# Shaping a minibinder against RNA 2',3'-cyclic phosphodiesterase

The target was an RNA 2',3'-cyclic phosphodiesterase from Bacillota, an enzyme that opens cyclic phosphates at RNA ends. Its binding site lay mostly on strands and loops, mixing basic and hydrophobic side chains.

Target sequence: MKRLFIGISFSTELKDYFKHAQLMVEKYCEVAKYTSYDNFHLTLKFLGMMEEASVNQLIEIINSIDVEKIILMLDHIGFFKKKNRYVIYMGTHPNEALTKVAMDLHDALVEARLVTQEEFIYTPHVTLCRNAKLLVPSVDLSRGIDIQKEMMIDNITLYESTNINGVLTYQPLYIREV

Starting 64-residue minibinder: MSVFRLPELKLYNQIEFLIEESFEDISDDQYLKIFDFLKENPGAKKVFFDLSVDEILKYIEEHQ

In silico complex, binder last:
């Protein structure tokens, strides 16, 4: 069994941008678990625990998706709230082409019976930190940090979530260049 | 402003998303225990509101 997800990997330029934004967010947090530099990614689909025999079929599905190069605008700080704690993320301007990629991927996975047929709602995001306790209301944080960055979607990557030397590591198993 | 509450999110088929965005330091065995519990007890998603991984695992043991 492998813990897998499909996502977009980033250049050093983009990782530097996310790290800079993360340092700005940190000023508003009492405590949080910050995403490591090497782990920044944009998720398309969390797969959970998968049989190792499924890896080749997942690669075939990734290669089957019709993907044009997409220019995505990163434009805000967003939040997933768990009572008084947050996942704080960099969010995007709505992008129908990216949403279509995520939905086509989901549909292909359902057709292959690798995931269940359920309603799939996609919110593109780059997680900056988890379990954050804020020093201010979330609206003050988001207003205090201006985000405006274009990025190109130029890959689809199959990742394994693993622990290497006590550190959560997202290890690329396969990279499709687009 | 994009603010979503994790336990109240209508990501209806996304137990994986809920676990992955709630925790970053869980083992595969812990992942499977939490996943199976949430799949079999859909009303228990609020358990992620106030509890650590260890507290969630203890809660799961007490309610199995």
């Amino acid at each position: 069994m492998k813990r897998l997800f499909i996502g977009i990997s980033f250049s050093t330029e983009l990782k530097d941008y996310f790290k800079h934004a993360q340092l700005m967010v940190e000023k508003y947090c009492e405590v949080a678990k910050y995403t490591s530099y090497d782990n920044f990614h944009l998720t398309l689909k969390f797969l959970g625990m998968m049989e190792e025999a499924s890896v080749n079929q997942l690669i075939e599905i990734i290669n089957s998706i019709d993907v044009e190069k997409i220019i995505l605008m990163l434009d805000h700080i967003g939040f997933f709230k768990k009572k008084n704690r947050y996942v704080i993320y960099m969010g995007t301007h709505p992008n129908e082409a990216l949403t279509k990629v995520a939905m086509d991927l989901h549909d292909a996975l359902v057709e292959a019976r690798l995931v269940t047929q359920e309603e799939f709602i996609y919110t593109p995001h780059v997680t900056l930190c988890r379990n954050a306790k804020l020093l201010v209301p979330s609206v003050d944080l988001s207003r205090g940090i201006d985000i405006q960055k274009e990025m190109m979607i130029d890959n689809i990557t199959l990742y394994e979530s693993t622990n290497i030397n006590g550190v959560l590591t997202y290890q690329p198993l396969y990279i499709r260049e687009v | 402003m994009s603010v979503f509450r994790l336990p109240e999110l209508k990501l209806y088929n996304q137990i994986e998303f809920l676990i992955e965005e709630s925790f970053e330091d869980i083992s595969d065995d812990q992942y499977l225990k939490i996943f199976d519990f949430l799949k079999e007890n859909p009303g228990a998603k609020k358990v992620f509101f106030d509890l650590s991984v260890d507290e969630i695992l203890k809660y799961i043991e007490e309610h199995q």

All structures and binding effects here were computed, and experiments might tell a different story. Each variant was compared with the parent sequence, meaning the best design up to that point.

## The rim and the first helix

The first variant combined L11F, L32E and F49I. Binder L11 had rested on target I121 and L32 on target M49, while F49 grazed target K82 and K83. Together the replacements were expected to hurt binding, and no reliable pose emerged. Lost hydrophobic packing was plausible, but no single change could be blamed.

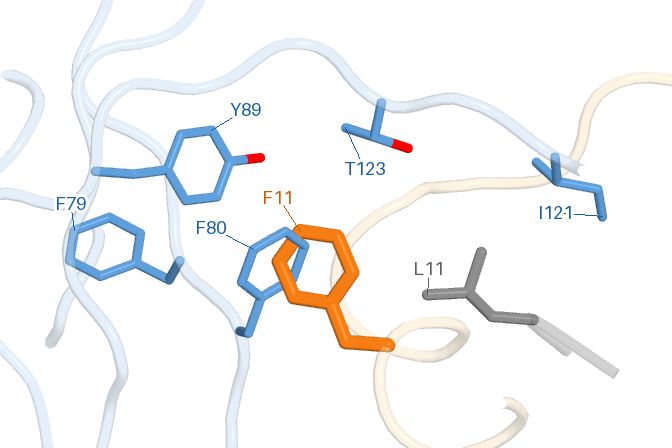
L11F overlaid on the parent's pose near target F80 and I121, with the old side chain gray, the new one orange and target residues blue. Dashes in these pictures mark polar contacts in a single prediction; the text counts only contacts that most of the models share.

F49D alone put an acid where the ring had skimmed target K82 and K83. Predicted binding stayed about level. The aspartate also barely reached these lysines, perhaps too loosely for its charge to matter.

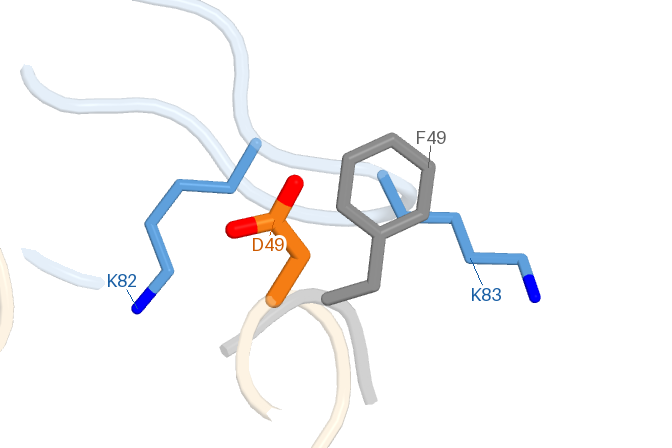
F49D beside target K82 and K83.

K10D reversed the charge of a binder loop residue that brushed target I121. This was expected to hurt, and the binder could not be placed with confidence. Repulsion from nearby target E118 and E119 was one possible cause.

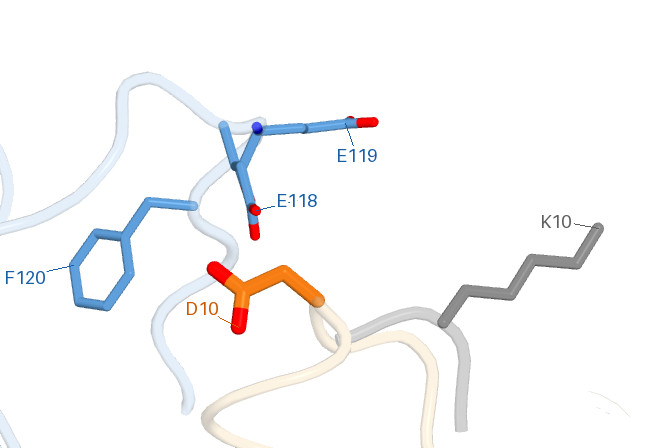
K10D overlaid on the parent's pose near target E118, E119 and F120.

Binder F23, in light contact with target K82 and R130, was enlarged by F23W. The replacement was expected to hurt binding. No dependable pose remained; the indole may have been too bulky, though the sparse original contacts did not establish this.

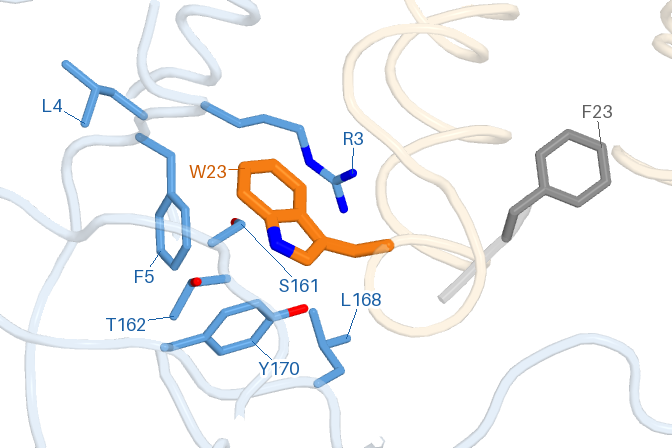
F23W overlaid on the parent's pose near target R3, F5 and L168.

E20Q neutralized a first-helix residue that formed a salt bridge with target R3, lay against target F46 and made a backbone hydrogen bond to target R130. The change was expected to hurt. Glutamine kept the latter contacts but lost the salt bridge, suggesting that the charge mattered more than the packing gained at binder L11 and Y12.

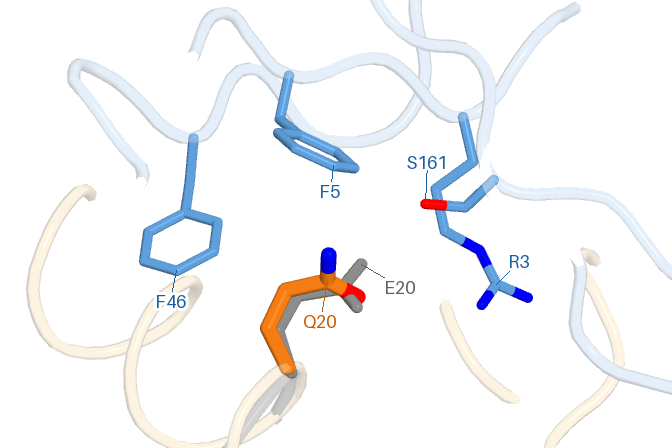
E20Q beside target R3 and F46.

## The second helix and the loop before it

D28N removed a charge from the binder's second helix, where aspartate leaned on target M49. It was expected to help, and N28 entered the parent sequence. The pose shifted, with asparagine against both target R3 and M49. A neutral amide may have suited the methionine's surroundings better, although the shift complicated that reading.

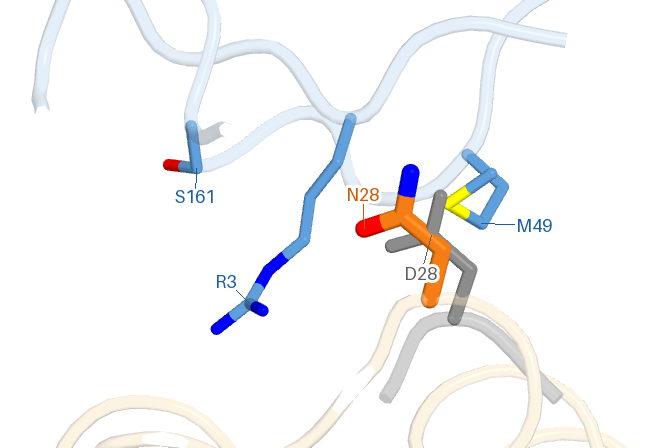
D28N beside target R3 and M49.

Binder E24 lay against target K33 before the replacement E24P. Proline was expected to help binding and was carried forward. It nestled against target R130 and L168 while its backbone hydrogen-bonded to target R3, and binder S22 gained a backbone hydrogen bond to target N131. Because proline restricts backbone rotation, it probably held the loop in a fitting shape.

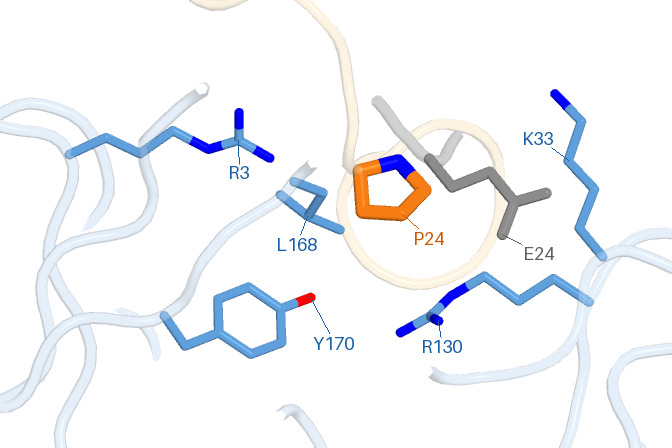
E24P among target R3, K33, R130 and L168.

## Across the helices and the N-terminal loop

Y12K, I26D and Y31D came together. Binder Y12 had touched target T116 and made a backbone hydrogen bond to target E118, I26 had made one to target R3, and Y31 had covered target R3, G48 and M49. The set was expected to hurt greatly, leaving no trustworthy pose. Trading large uncharged side chains for charges likely cost packing, though their shares were unresolved.

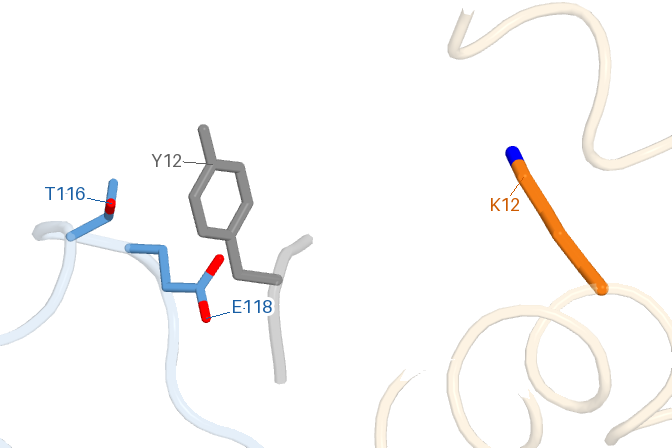
Y12K overlaid on the parent's pose near target T116 and E118.

Another variant joined E21W, D25Y and I26D. Binder E21 had touched target V87, hydrogen-bonded to target H125 and T127, and formed a salt bridge with target R130. Binder D25 only skirted target K33, N163 and L168, while I26 had its backbone bond to target R3. These replacements were expected to hurt severely. No convincing complex formed, possibly because tryptophan could not sustain the glutamate's polar network, although either accompanying change could have contributed.

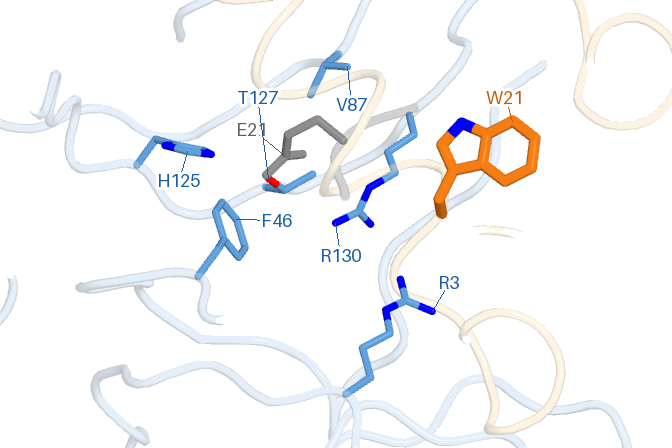
E21W overlaid on the parent's pose near target H125, T127 and R130.

M1L, F4I and L32Y altered binder M1, which had no stable partner, F4, which grazed target K81, and L32, which rested on target M49. The combination was expected to hurt. In a shifted pose, L1 met target V139, I4 touched target F80 and paired backbones with target F79 and K81, and Y32 met target M1 and M49. Losses elsewhere, including binder E16 against target F46 and binder Y31 against target G48, may have outweighed these gains.

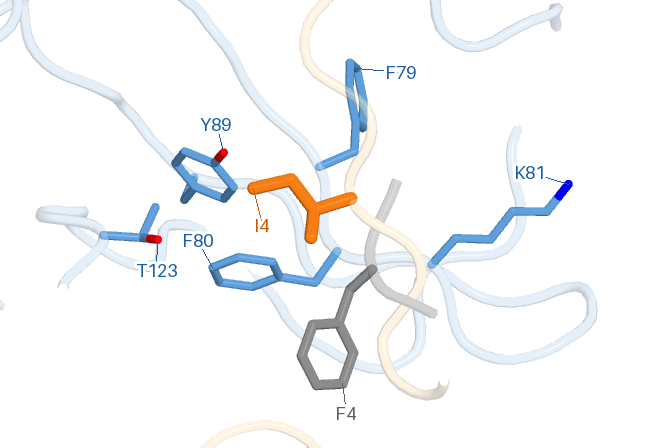
F4I beside target F79, F80 and K81.

Y31E changed only the binder ring lying across target R3, G48 and M49. It was expected to hurt binding substantially. Glutamate formed a salt bridge with target R3 and still touched M49, but the G48 contact vanished and the pose moved. An ion pair apparently could not substitute for broad aromatic packing.

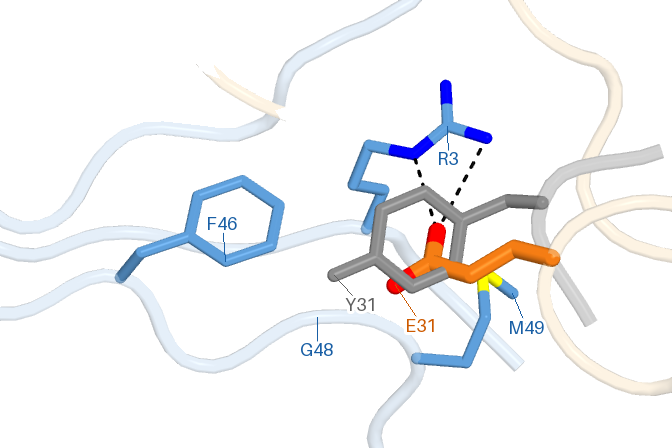
Y31E beside target R3, G48 and M49.

L11S shortened a binder side chain that by then scarcely reached target E118 and I121. Little change in binding was expected, and leucine stayed. Serine lay against target E118, and binder S2 and F4 gained backbone pairing with the target, suggesting a tolerant edge where added contacts brought little.

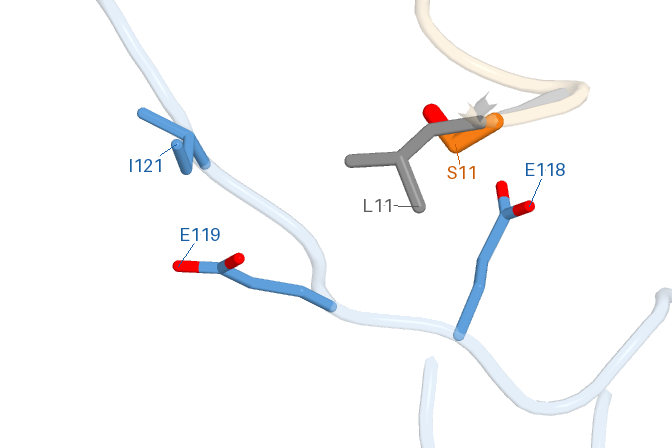
L11S near target E118, E119 and I121.

## The third helix and the binder's loops

F49D was tried again in the updated parent sequence, where binder F49 pressed against target K82. Here it was expected to help, and it was kept. Aspartate contacted target K83 and hydrogen-bonded to its backbone, while binder D50 gained a hydrogen bond to target N84. The same replacement had been neutral earlier, so the intervening changes may have positioned this helix to use the lysine-rich patch.

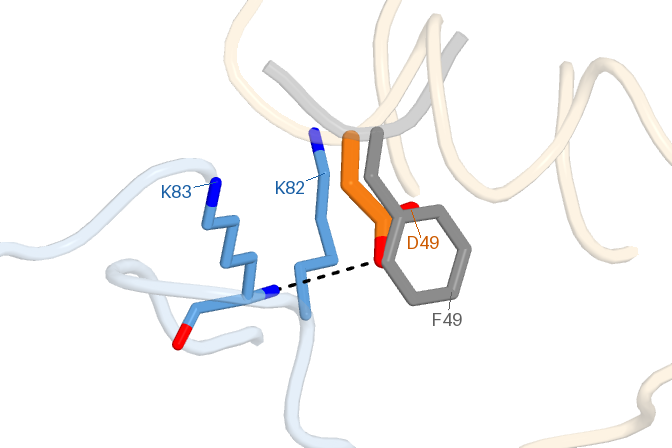
F49D with target K82 and K83.

P24I replaced the binder proline that sat against target R130 and L168 and bonded through its backbone to target R3. Isoleucine was expected to hurt badly, and the binder's placement became uncertain. Hydrophobic character alone seemed insufficient here.

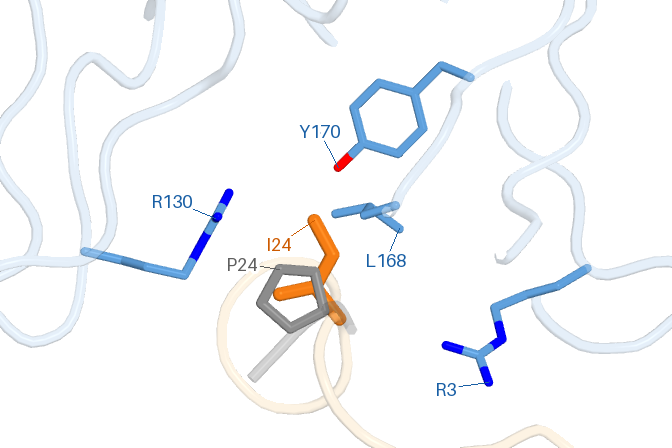
P24I overlaid on the parent's pose near target R3, R130 and L168.

S2W added bulk where the binder's serine just reached target F79. Binding was predicted to be essentially unchanged, so serine remained. Tryptophan lay on target H76 and paired backbones with target F79, while binder D50 exchanged its contacts with target N84 for a salt bridge to target K83. The gains and losses may have cancelled.

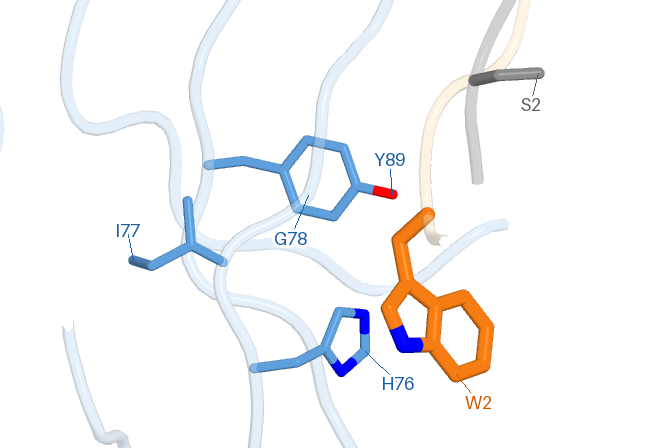
S2W near target H76, I77 and G78, with the parent overlaid on the variant's pose.

P24V put valine in place of the proline contacting target R3, R130 and L168. The replacement was expected to hurt by a wide margin. Of those partners, valine kept only R130, and binder S22 lost its backbone bond to target N131. With glutamate, isoleucine and valine all trailing proline, backbone geometry was the likeliest explanation.

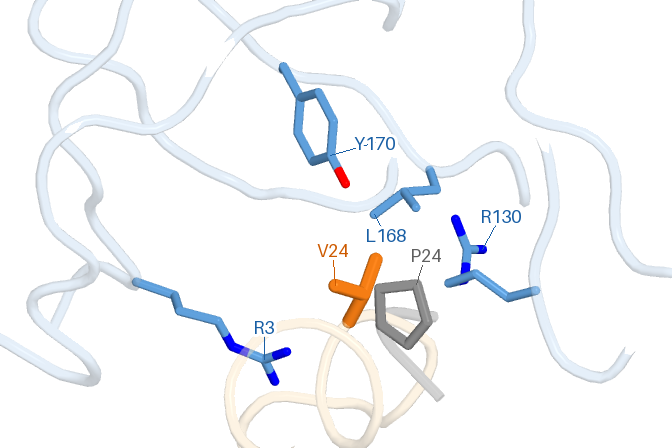
P24V beside target R3, R130 and L168.

## The first helix and its approach

R5D, E16V and L18Y were made together. Binder R5 had sat near the like-charged target K81, E16 had lain on target F46, and L18 had lacked a steady contact. The trio was expected to help and became part of the parent sequence. Binder V16 covered target F46 and G48, Y18 brushed target K82, and D5 had no stable partner. Relief of repulsion and a better hydrophobic match were both plausible, but neither was isolated.

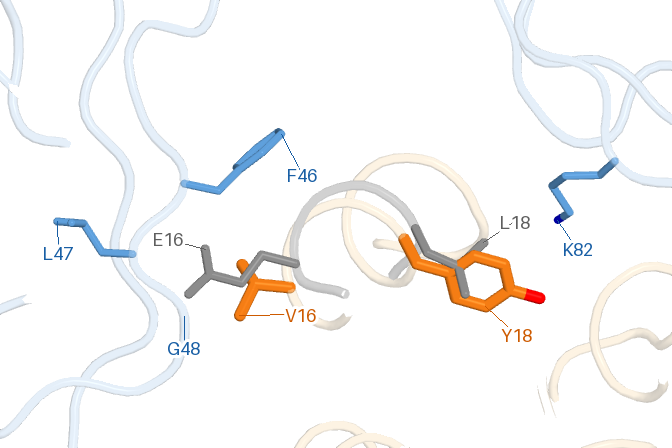
E16V and L18Y with target F46, G48 and K82.

L11S, Y12D and Q14H all faced target E118. Binder L11 had leaned on it, Q14 had grazed it, and Y12 had made a backbone hydrogen bond to it while also bonding to the backbone of target L47. The variant was expected neither to help nor to hurt and was not kept. Binder S11 hydrogen-bonded to target E118, whereas D12 lost the tyrosine's bonds and H14 stayed marginal, perhaps an even trade.

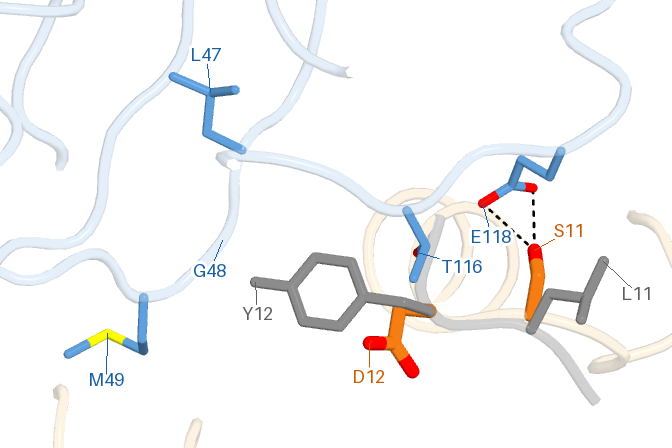
Y12D and L11S near target L47, T116 and E118.

## The interface as a whole

The best design carried R5D, E16V, L18Y, E24P, D28N and F49D. It was predicted to bind far better than the start, with a confidently modelled interface.

Final sequence: MSVFDLPELKLYNQIVFYIEESFPDISNDQYLKIFDFLKENPGAKKVFDDLSVDEILKYIEEHQ

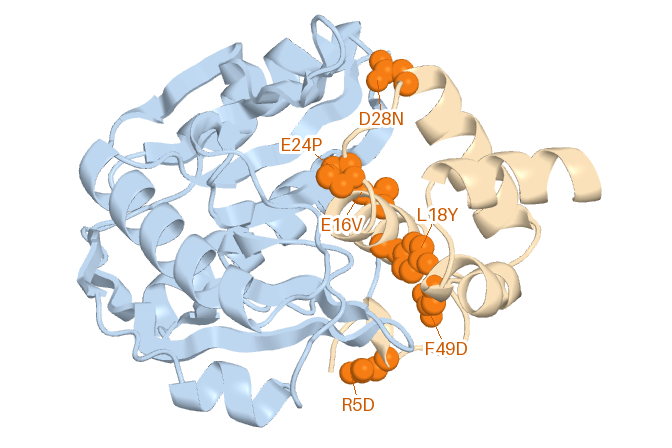
The final complex, with the target pale blue, the binder pale orange and side chains that differ from the start as orange spheres.

The predictions favored a first helix combining hydrophobic packing with well-placed acids. Binder V16 and F17 covered target F46, E20 paired with target R3, and E21 engaged target H125, T127 and R130, though only E20 was varied alone. Further along the binder, they favored proline at 24 against target R130 and L168, a neutral amide at 28 and tyrosine at 31 beside target M49, and, once N28 and P24 were present, aspartate at 49 beside target K82 and K83.

They disfavored neutralizing binder E20, putting branched side chains at 24, placing acids at 10 or 31, and enlarging F23 to tryptophan. Binder positions 2 and 11 tolerated the single replacements tried, but new contacts there did not improve predicted binding.